The target is a type II toxin-antitoxin system RelE/ParE family toxin from Duganella, or possibly one domain of it.

Target sequence: MTWHPDALADVARLHQFLSQSSPAAARRGAAAIIKAANKIIRTPHLGTPCAEFREWPAKFGKRAYVLRYFILDNGDVLITRVWHSREQKPI

Starting minibinder: DEAAALYNMILQFTRHMRRRLRRIRRRQRSPRSRARAEARLFRYYSRILRQLLNIYLDLLEEEEEEEQ

Predicted structure:
């Protein structure tokens, strides 16, 4: 599994934002992202197709992040973006 | 293990930074221009890297508590 630098910056941004109001929820959100990524590795084709990529929710409490990823030609997963489900999707 | 996954993400982030540093050193011919580009890169990566390390330490502490 490979993380695009944009996806890693997204994780940091999301964590910093939520930490300002709820450090505990921010920790749960970070853990949810990682748990979702581990599920993607096991069954990458179950993610929802969206154009050339797939999307997978990372739920924590009443909140959700969304992971965008590709399945590369060698079968590896590339995580490209992460955002809050209520945000505007990144391009 | 979430902490171990985060640690690998941090390693990947540092690899991305090193690749960009090599590109700057190859493309920028002036020492002043190169230093400016390197400073912008270091500022961007160090900010995000600090945030990722904080997440890693939080996840690591949580794992140690669960094992006890």
């Amino acid at each position: 599994m490979t993380w695009h630098p944009d996806a890693l910056a997204d994780v940091a941004r999301l964590h910093q934002f939520l930490s300002q109001s709820s450090p505990a929820a921010a920790r749960r959100g970070a853990a949810a992202i990682i748990k979702a990524a581990n599920k993607i590795i096991r069954t990458p084709h179950l993610g929802t197709p969206c154009a050339e990529f797939r999307e997978w929710p990372a739920k924590f409490g009443k909140r959700a992040y969304v992971l965008r990823y590709f399945i590369l030609d060698n079968g590896d997963v590339l995580i490209t973006r992460v955002w809050h489900s209520r945000e505007q999707k990144p391009i | 293990d979430e902490a171990a996954a985060l640690y690998n993400m941090i390693l990947q982030f540092t690899r991305h930074m090193r690749r960009r540093l090599r590109r700057i050193r190859r493309r920028q011919r002036s020492p002043r221009s190169r230093a400016r580009a390197e400073a912008r890169l270091f500022r961007y990566y160090s900010r995000i890297l600090r945030q990722l390390l904080n997440i890693y330490l939080d996840l690591l502490e949580e794992e140690e508590e669960e094992e006890q």

All structures and binding outcomes here are computed predictions, with no experimental measurements behind them.

## Variant 1: Y44H

Y44H, in the binder's second helix, improves predicted binding. The tyrosine only grazes target A9, and the smaller histidine makes no lasting contact, so the contacts do not explain the gain. This variant becomes the best design so far.

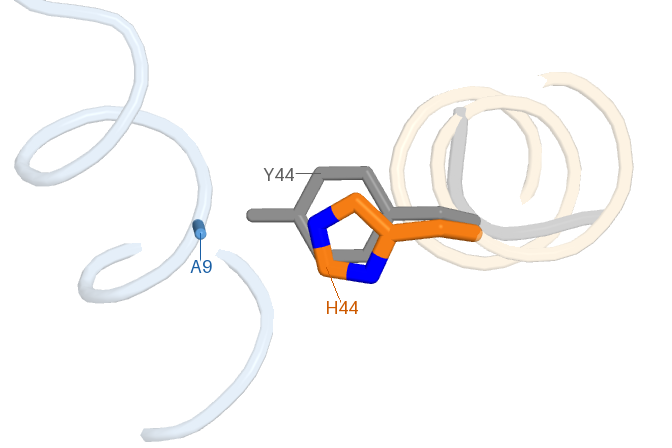
Y44H near target A9, with the old side chain in gray, the new one in orange and target residues in blue. The close-ups each come from a single predicted structure, whose polar contacts are dashed; the text counts only contacts that most of the models share.

## Variant 2: E2V, F13Y, Q51N

With E2V, F13Y and Q51N, predicted binding is sharply reduced. In the first helix, V2 still lies against target A31 and I34 but cannot form glutamate's salt bridge to target K35. Y13 keeps the contacts with target P5 and L8, and N51 keeps target A12. The lost charge pair may matter, as may a hydroxyl added near nonpolar residues. The swaps are dropped.

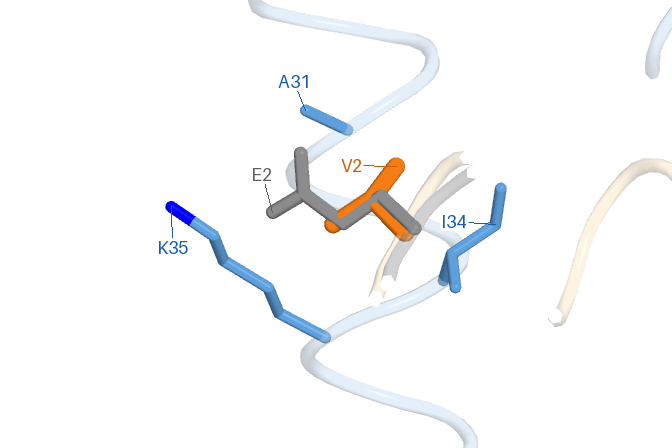
E2V beside target A31, I34 and K35.

## Variant 3: N8D, L59M, E62Y

The predicted effect of N8D, L59M and E62Y is positive. Binder position 8 has no steady contact before or after. In the second helix, L59 only brushes target R27 and I34, whereas flexible M59 settles against target A30. Y62, like the glutamate, rests on target R27, which now forms a salt bridge with binder D58. Better packing and this charge pair may outweigh binder L6 losing target I34. All three swaps are carried forward.

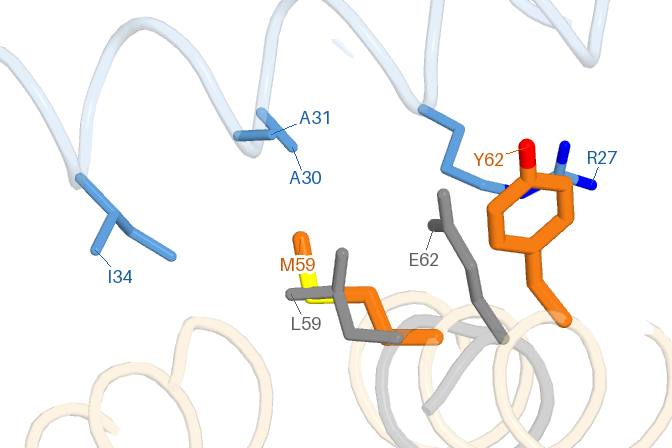
L59M and E62Y with target R27, A30, A31 and I34.

## Variant 4: E2D, Q12S, Y62F

Combining E2D, Q12S and Y62F ranks far lower than the best design so far. D2 and F62 retain their predecessors' contacts. In the first helix, Q12 hydrogen-bonds to the backbone of target loop residues M1 and W3, but serine hardly reaches W3. Too short a side chain here is a plausible cause, and the set is discarded.

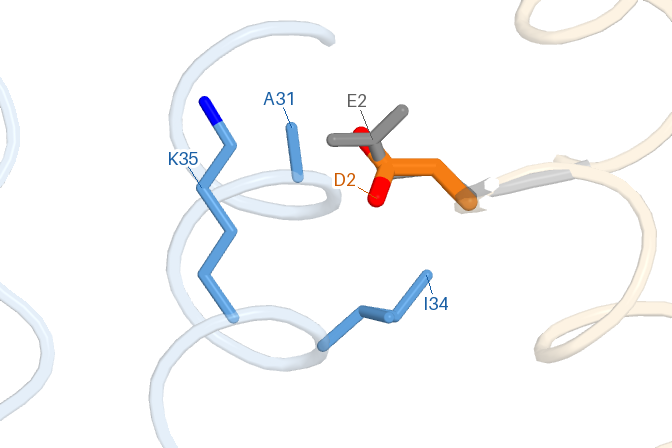
E2D beside target A31, I34 and K35.

## Variant 5: D58Y

D58Y alone has a strongly negative predicted effect and is not kept. The swap replaces the acidic partner of target R27 with a bulky, neutral ring, and no reliable bound arrangement emerges. Aspartate evidently suits this site, through its charge, its small size or both.

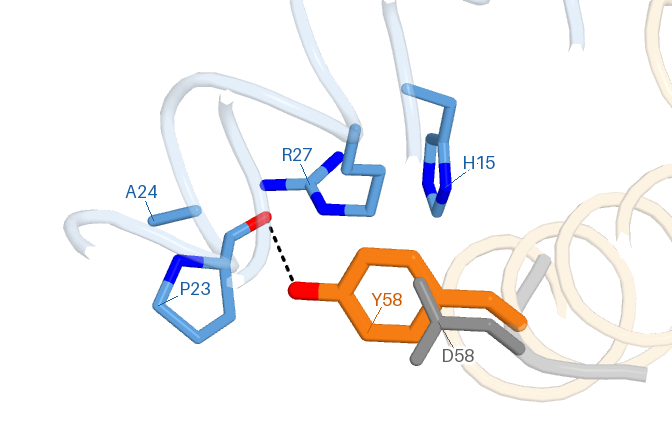
D58Y among target H15, P23, A24 and R27.

## Variant 6: M9Q, D58E, M59E

Predicted binding is greatly reduced by M9Q, D58E and M59E, and the swaps are abandoned. Binder M9 had nestled against target W3, L8 and V11, and M59 against target A30. Polar replacements probably suit these nonpolar surfaces poorly, while E58 keeps its charge but lengthens the side chain. With the binder's placement uncertain, the new contacts are unknown.

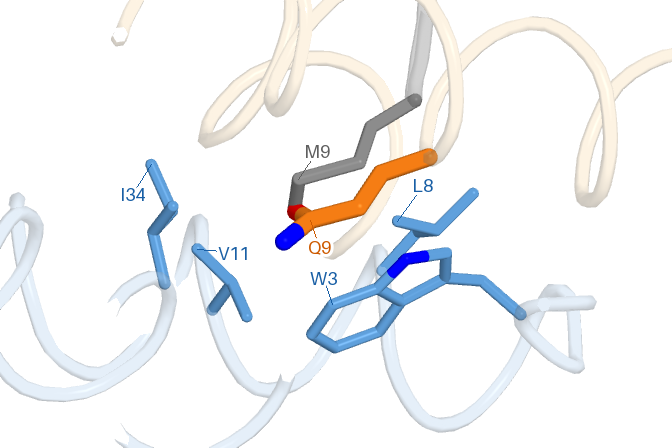
M9Q, overlaid on the earlier design's pose, with target W3, L8, V11 and I34.

## Variant 7: L6E, F13W, D58G

The variant carrying L6E, F13W and D58G ranks much lower and has no dependable pose. E6 puts a charge where leucine skimmed target I34, W13 enlarges the ring that met target P5 and L8, and G58 removes the partner of target R27. Any of these could be responsible, and none is retained.

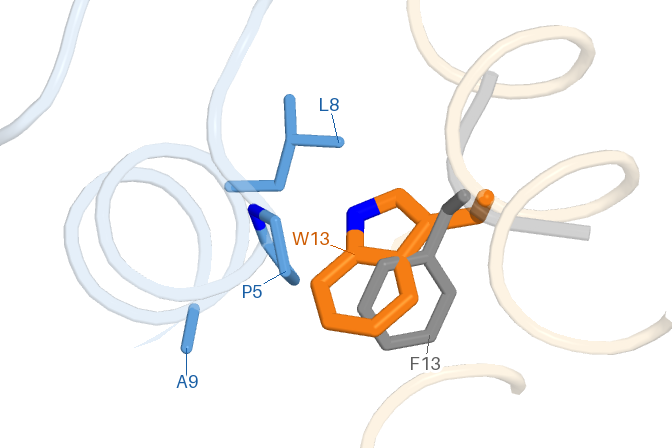
F13W, overlaid on the earlier design's pose, with target P5, L8 and A9.

## Variant 8: I55Q, M59P, Y62R

For I55Q, M59P and Y62R, the predicted effect is strongly negative, so the set is dropped. The old side chains lay against target H15, A30 and R27, respectively; the new ones cannot be placed reliably. Proline may disrupt the second helix, and R62 brings a positive charge toward the target's arginine.

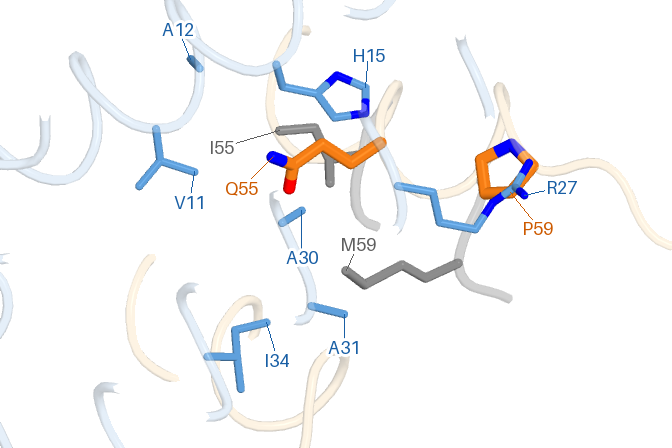
M59P and I55Q, overlaid on the earlier design's pose, near target V11, H15, R27 and A30.

## Variant 9: H16Y, I55P, D58M

H16Y, I55P and D58M together rank far lower, again without a trustworthy pose. They alter the binder's contacts with target P5, H15 and R27, respectively. A proline within the helix and the loss of the salt bridge are both likely liabilities, so little can be inferred about Y16. The best design so far stands.

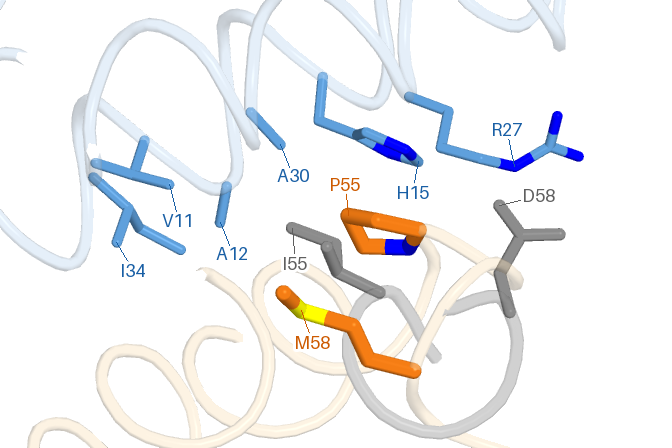
I55P and D58M, overlaid on the earlier design's pose, near target V11, H15, R27 and A30.

## Variant 10: Q51Y, I55M, M59I

With Q51Y, I55M and M59I, predicted binding is much reduced. Y51 leans on target A12 and Q16 without glutamine's hydrogen bond to Q16. M55 reaches beyond target H15 to V11 and A30, while I59 shifts from A30 to R27. Binder D58 gains a hydrogen bond to H15 but loses its salt bridge, and binder F13 leaves target P5. The new contacts apparently fail to compensate, and the swaps are discarded.

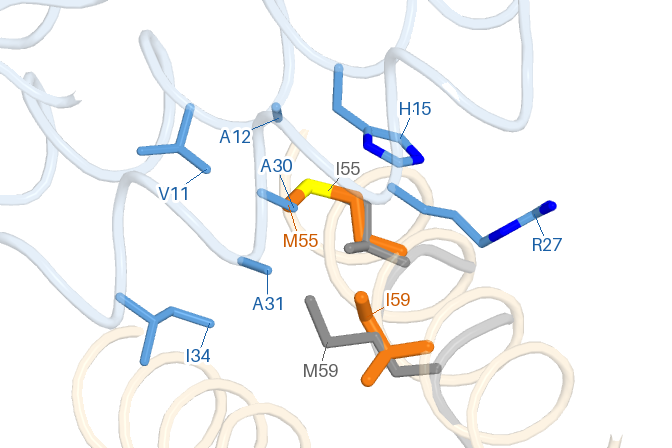
I55M and M59I among target V11, H15, R27 and A30.

## Variant 11: E38V, A39R, Q51I

E38V, A39R and Q51I improve predicted binding. Binder positions 38 and 39 make no steady target contact in either form. I51 gives up the hydrogen bond to target Q16 and packs against both A12 and Q16, suggesting that nonpolar contact can serve here. Elsewhere, binder L6 regains target I34 and binder Q12 meets target T2, while binder L52 loosens from A12. No swap can be credited alone, and all three join the best design so far.

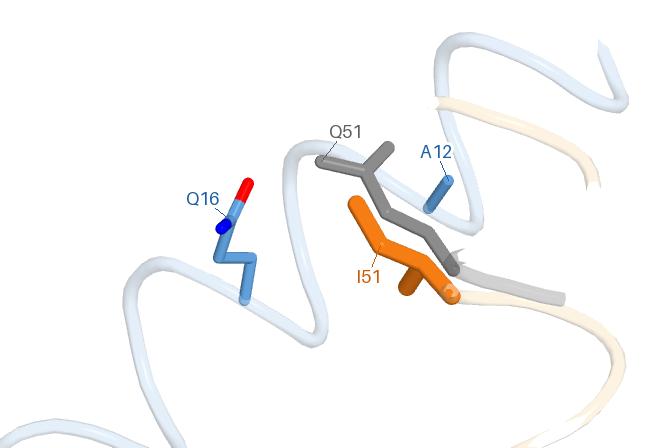
Q51I beside target A12 and Q16.

## Variant 12: Q12R, F13L, D58S

The predicted effect of Q12R, F13L and D58S is strongly negative. R12 keeps the backbone hydrogen bond to target M1 but loses that to W3, and L13 still touches target L8. S58 scarcely reaches target R27, so the missing salt bridge is again a suspect. The set is not adopted.

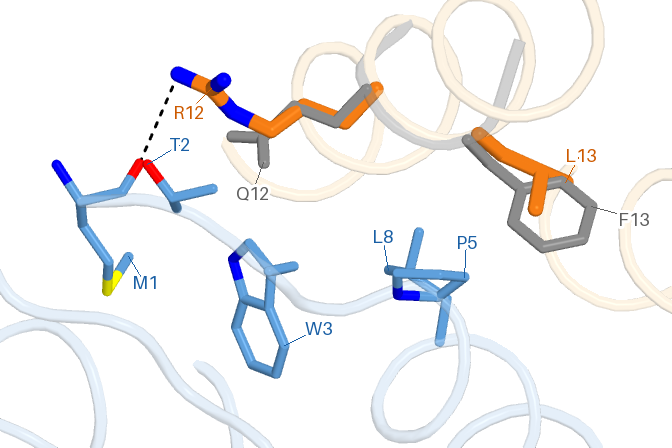
Q12R and F13L with target M1, T2, W3, P5 and L8.

## Variant 13: E2D, Q12I, Y62F

Predicted binding is essentially unchanged by E2D, Q12I and Y62F, and the best design so far stays. D2 keeps target A31, but both it and binder L6 lose I34; F62 holds on to target R27. I12 trades glutamine's backbone hydrogen bonds for packing on target W3, so those bonds appear replaceable. Variant 4 shares the other two swaps, which points toward serine as its problem, although the parent designs differ.

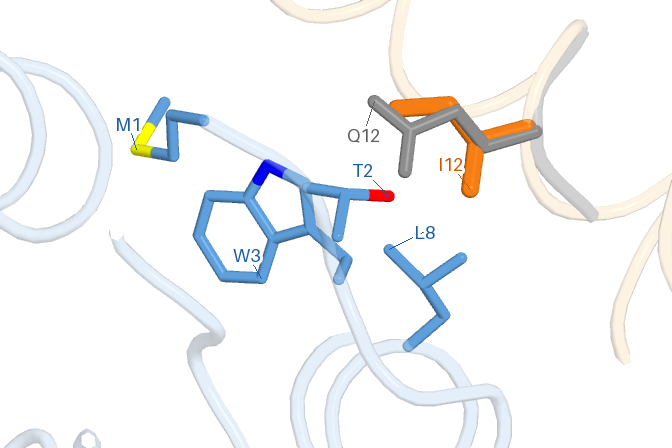
Q12I beside target M1, T2, W3 and L8.

## Variant 14: E2K, L6F, L52K

E2K, L6F and L52K rank far lower and are rejected. K2 reverses the charge beside target A31 and I34, and F6 adds bulk near I34. K52 introduces a charge where leucine lightly touched target L8, V11 and A12, a patch likely to disfavor it. The binder's position becomes too uncertain to show new contacts.

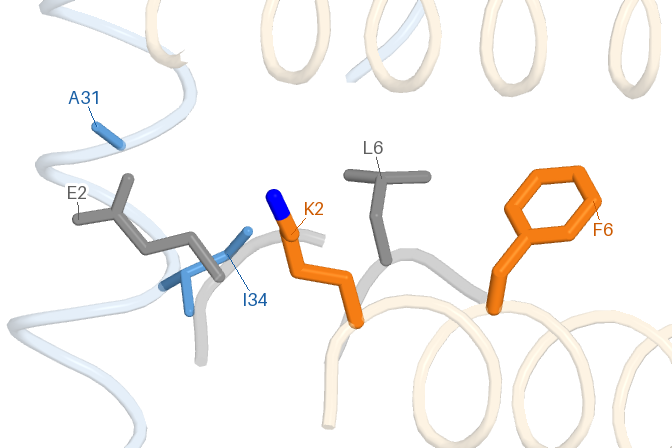
E2K and L6F, overlaid on the earlier design's pose, with target A31 and I34.

## Variant 15: L6I, L52R, I55Y

After L6I, L52R and I55Y, predicted binding is heavily reduced, with no credible pose. The swap facing target I34 is conservative, but R52 again brings charge to the nonpolar patch, and Y55 may crowd target H15. These swaps are also left behind.

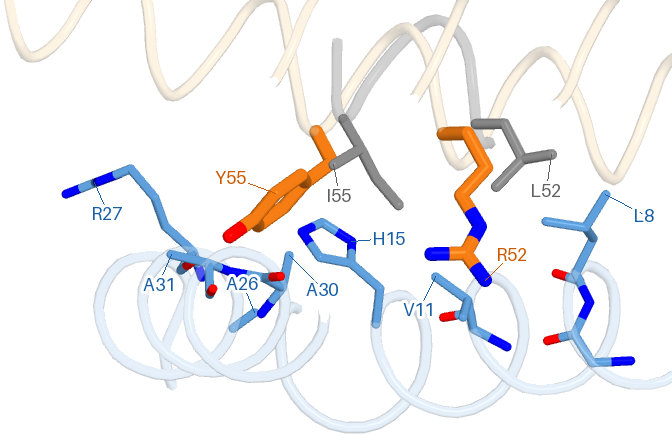
I55Y and L52R, overlaid on the earlier design's pose, near target L8, V11, H15 and A30.

## Variant 16: Y45K, I51S, M59Y

Y45K, I51S and M59Y have a negative predicted effect and are not kept. K45 loses tyrosine's faint contact with target P5, and S51 retains target A12 but not Q16. Y59 only grazes target R27 and A31, whereas methionine sat against A30 and I34. Thinner packing probably explains the decline.

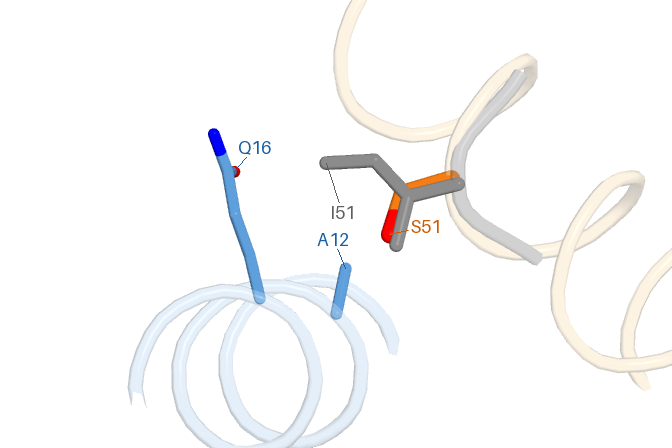
I51S beside target A12 and Q16.

## What the target wants from a binder

The best design overall is variant 11, which carries N8D, E38V, A39R, Y44H, Q51I, L59M and E62Y. It ranks far higher than the start, and its interface is predicted with confidence.

Final sequence: DEAAALYDMILQFTRHMRRRLRRIRRRQRSPRSRARAVRRLFRHYSRILRILLNIYLDMLEYEEEEEQ

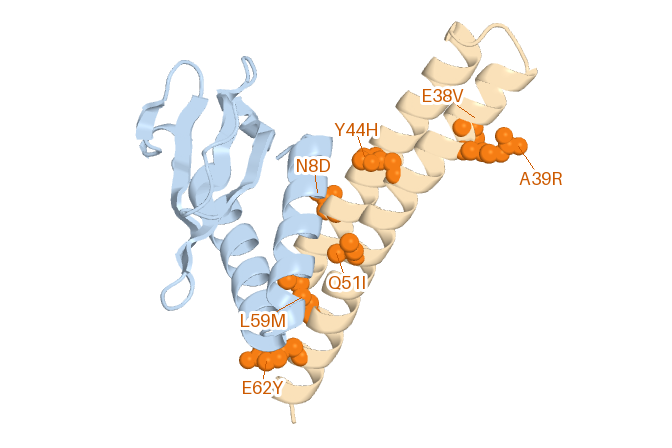
The final complex, with the target in pale blue, the binder in pale orange and side chains that differ from the start as orange spheres.

The predictions favor two helices presenting largely nonpolar side chains. On the binder's first helix, A5 and L6 cover target I34, M9 meets target W3, L8 and V11, and F13 rests on L8. An acidic residue at binder position 2 lies by target A31. Binder Q12 and H16 hydrogen-bond to the backbone of the target's N-terminal loop, though isoleucine appears acceptable at 12.

On the second helix, the predictions favor isoleucines at 48, 51 and 55, facing target A9, A12 and H15, and methionine at 59 against target A30 and I34. Target R27 is best served by aspartate at binder position 58 and an aromatic ring at 62. Every variant replacing D58 ranks far lower, including the one with no other swap.

The other cautions rest on combined swaps and are less certain: avoid prolines within the second helix, charged or polar residues at binder positions 6, 9, 52 and 59, and serine at 12 or 51.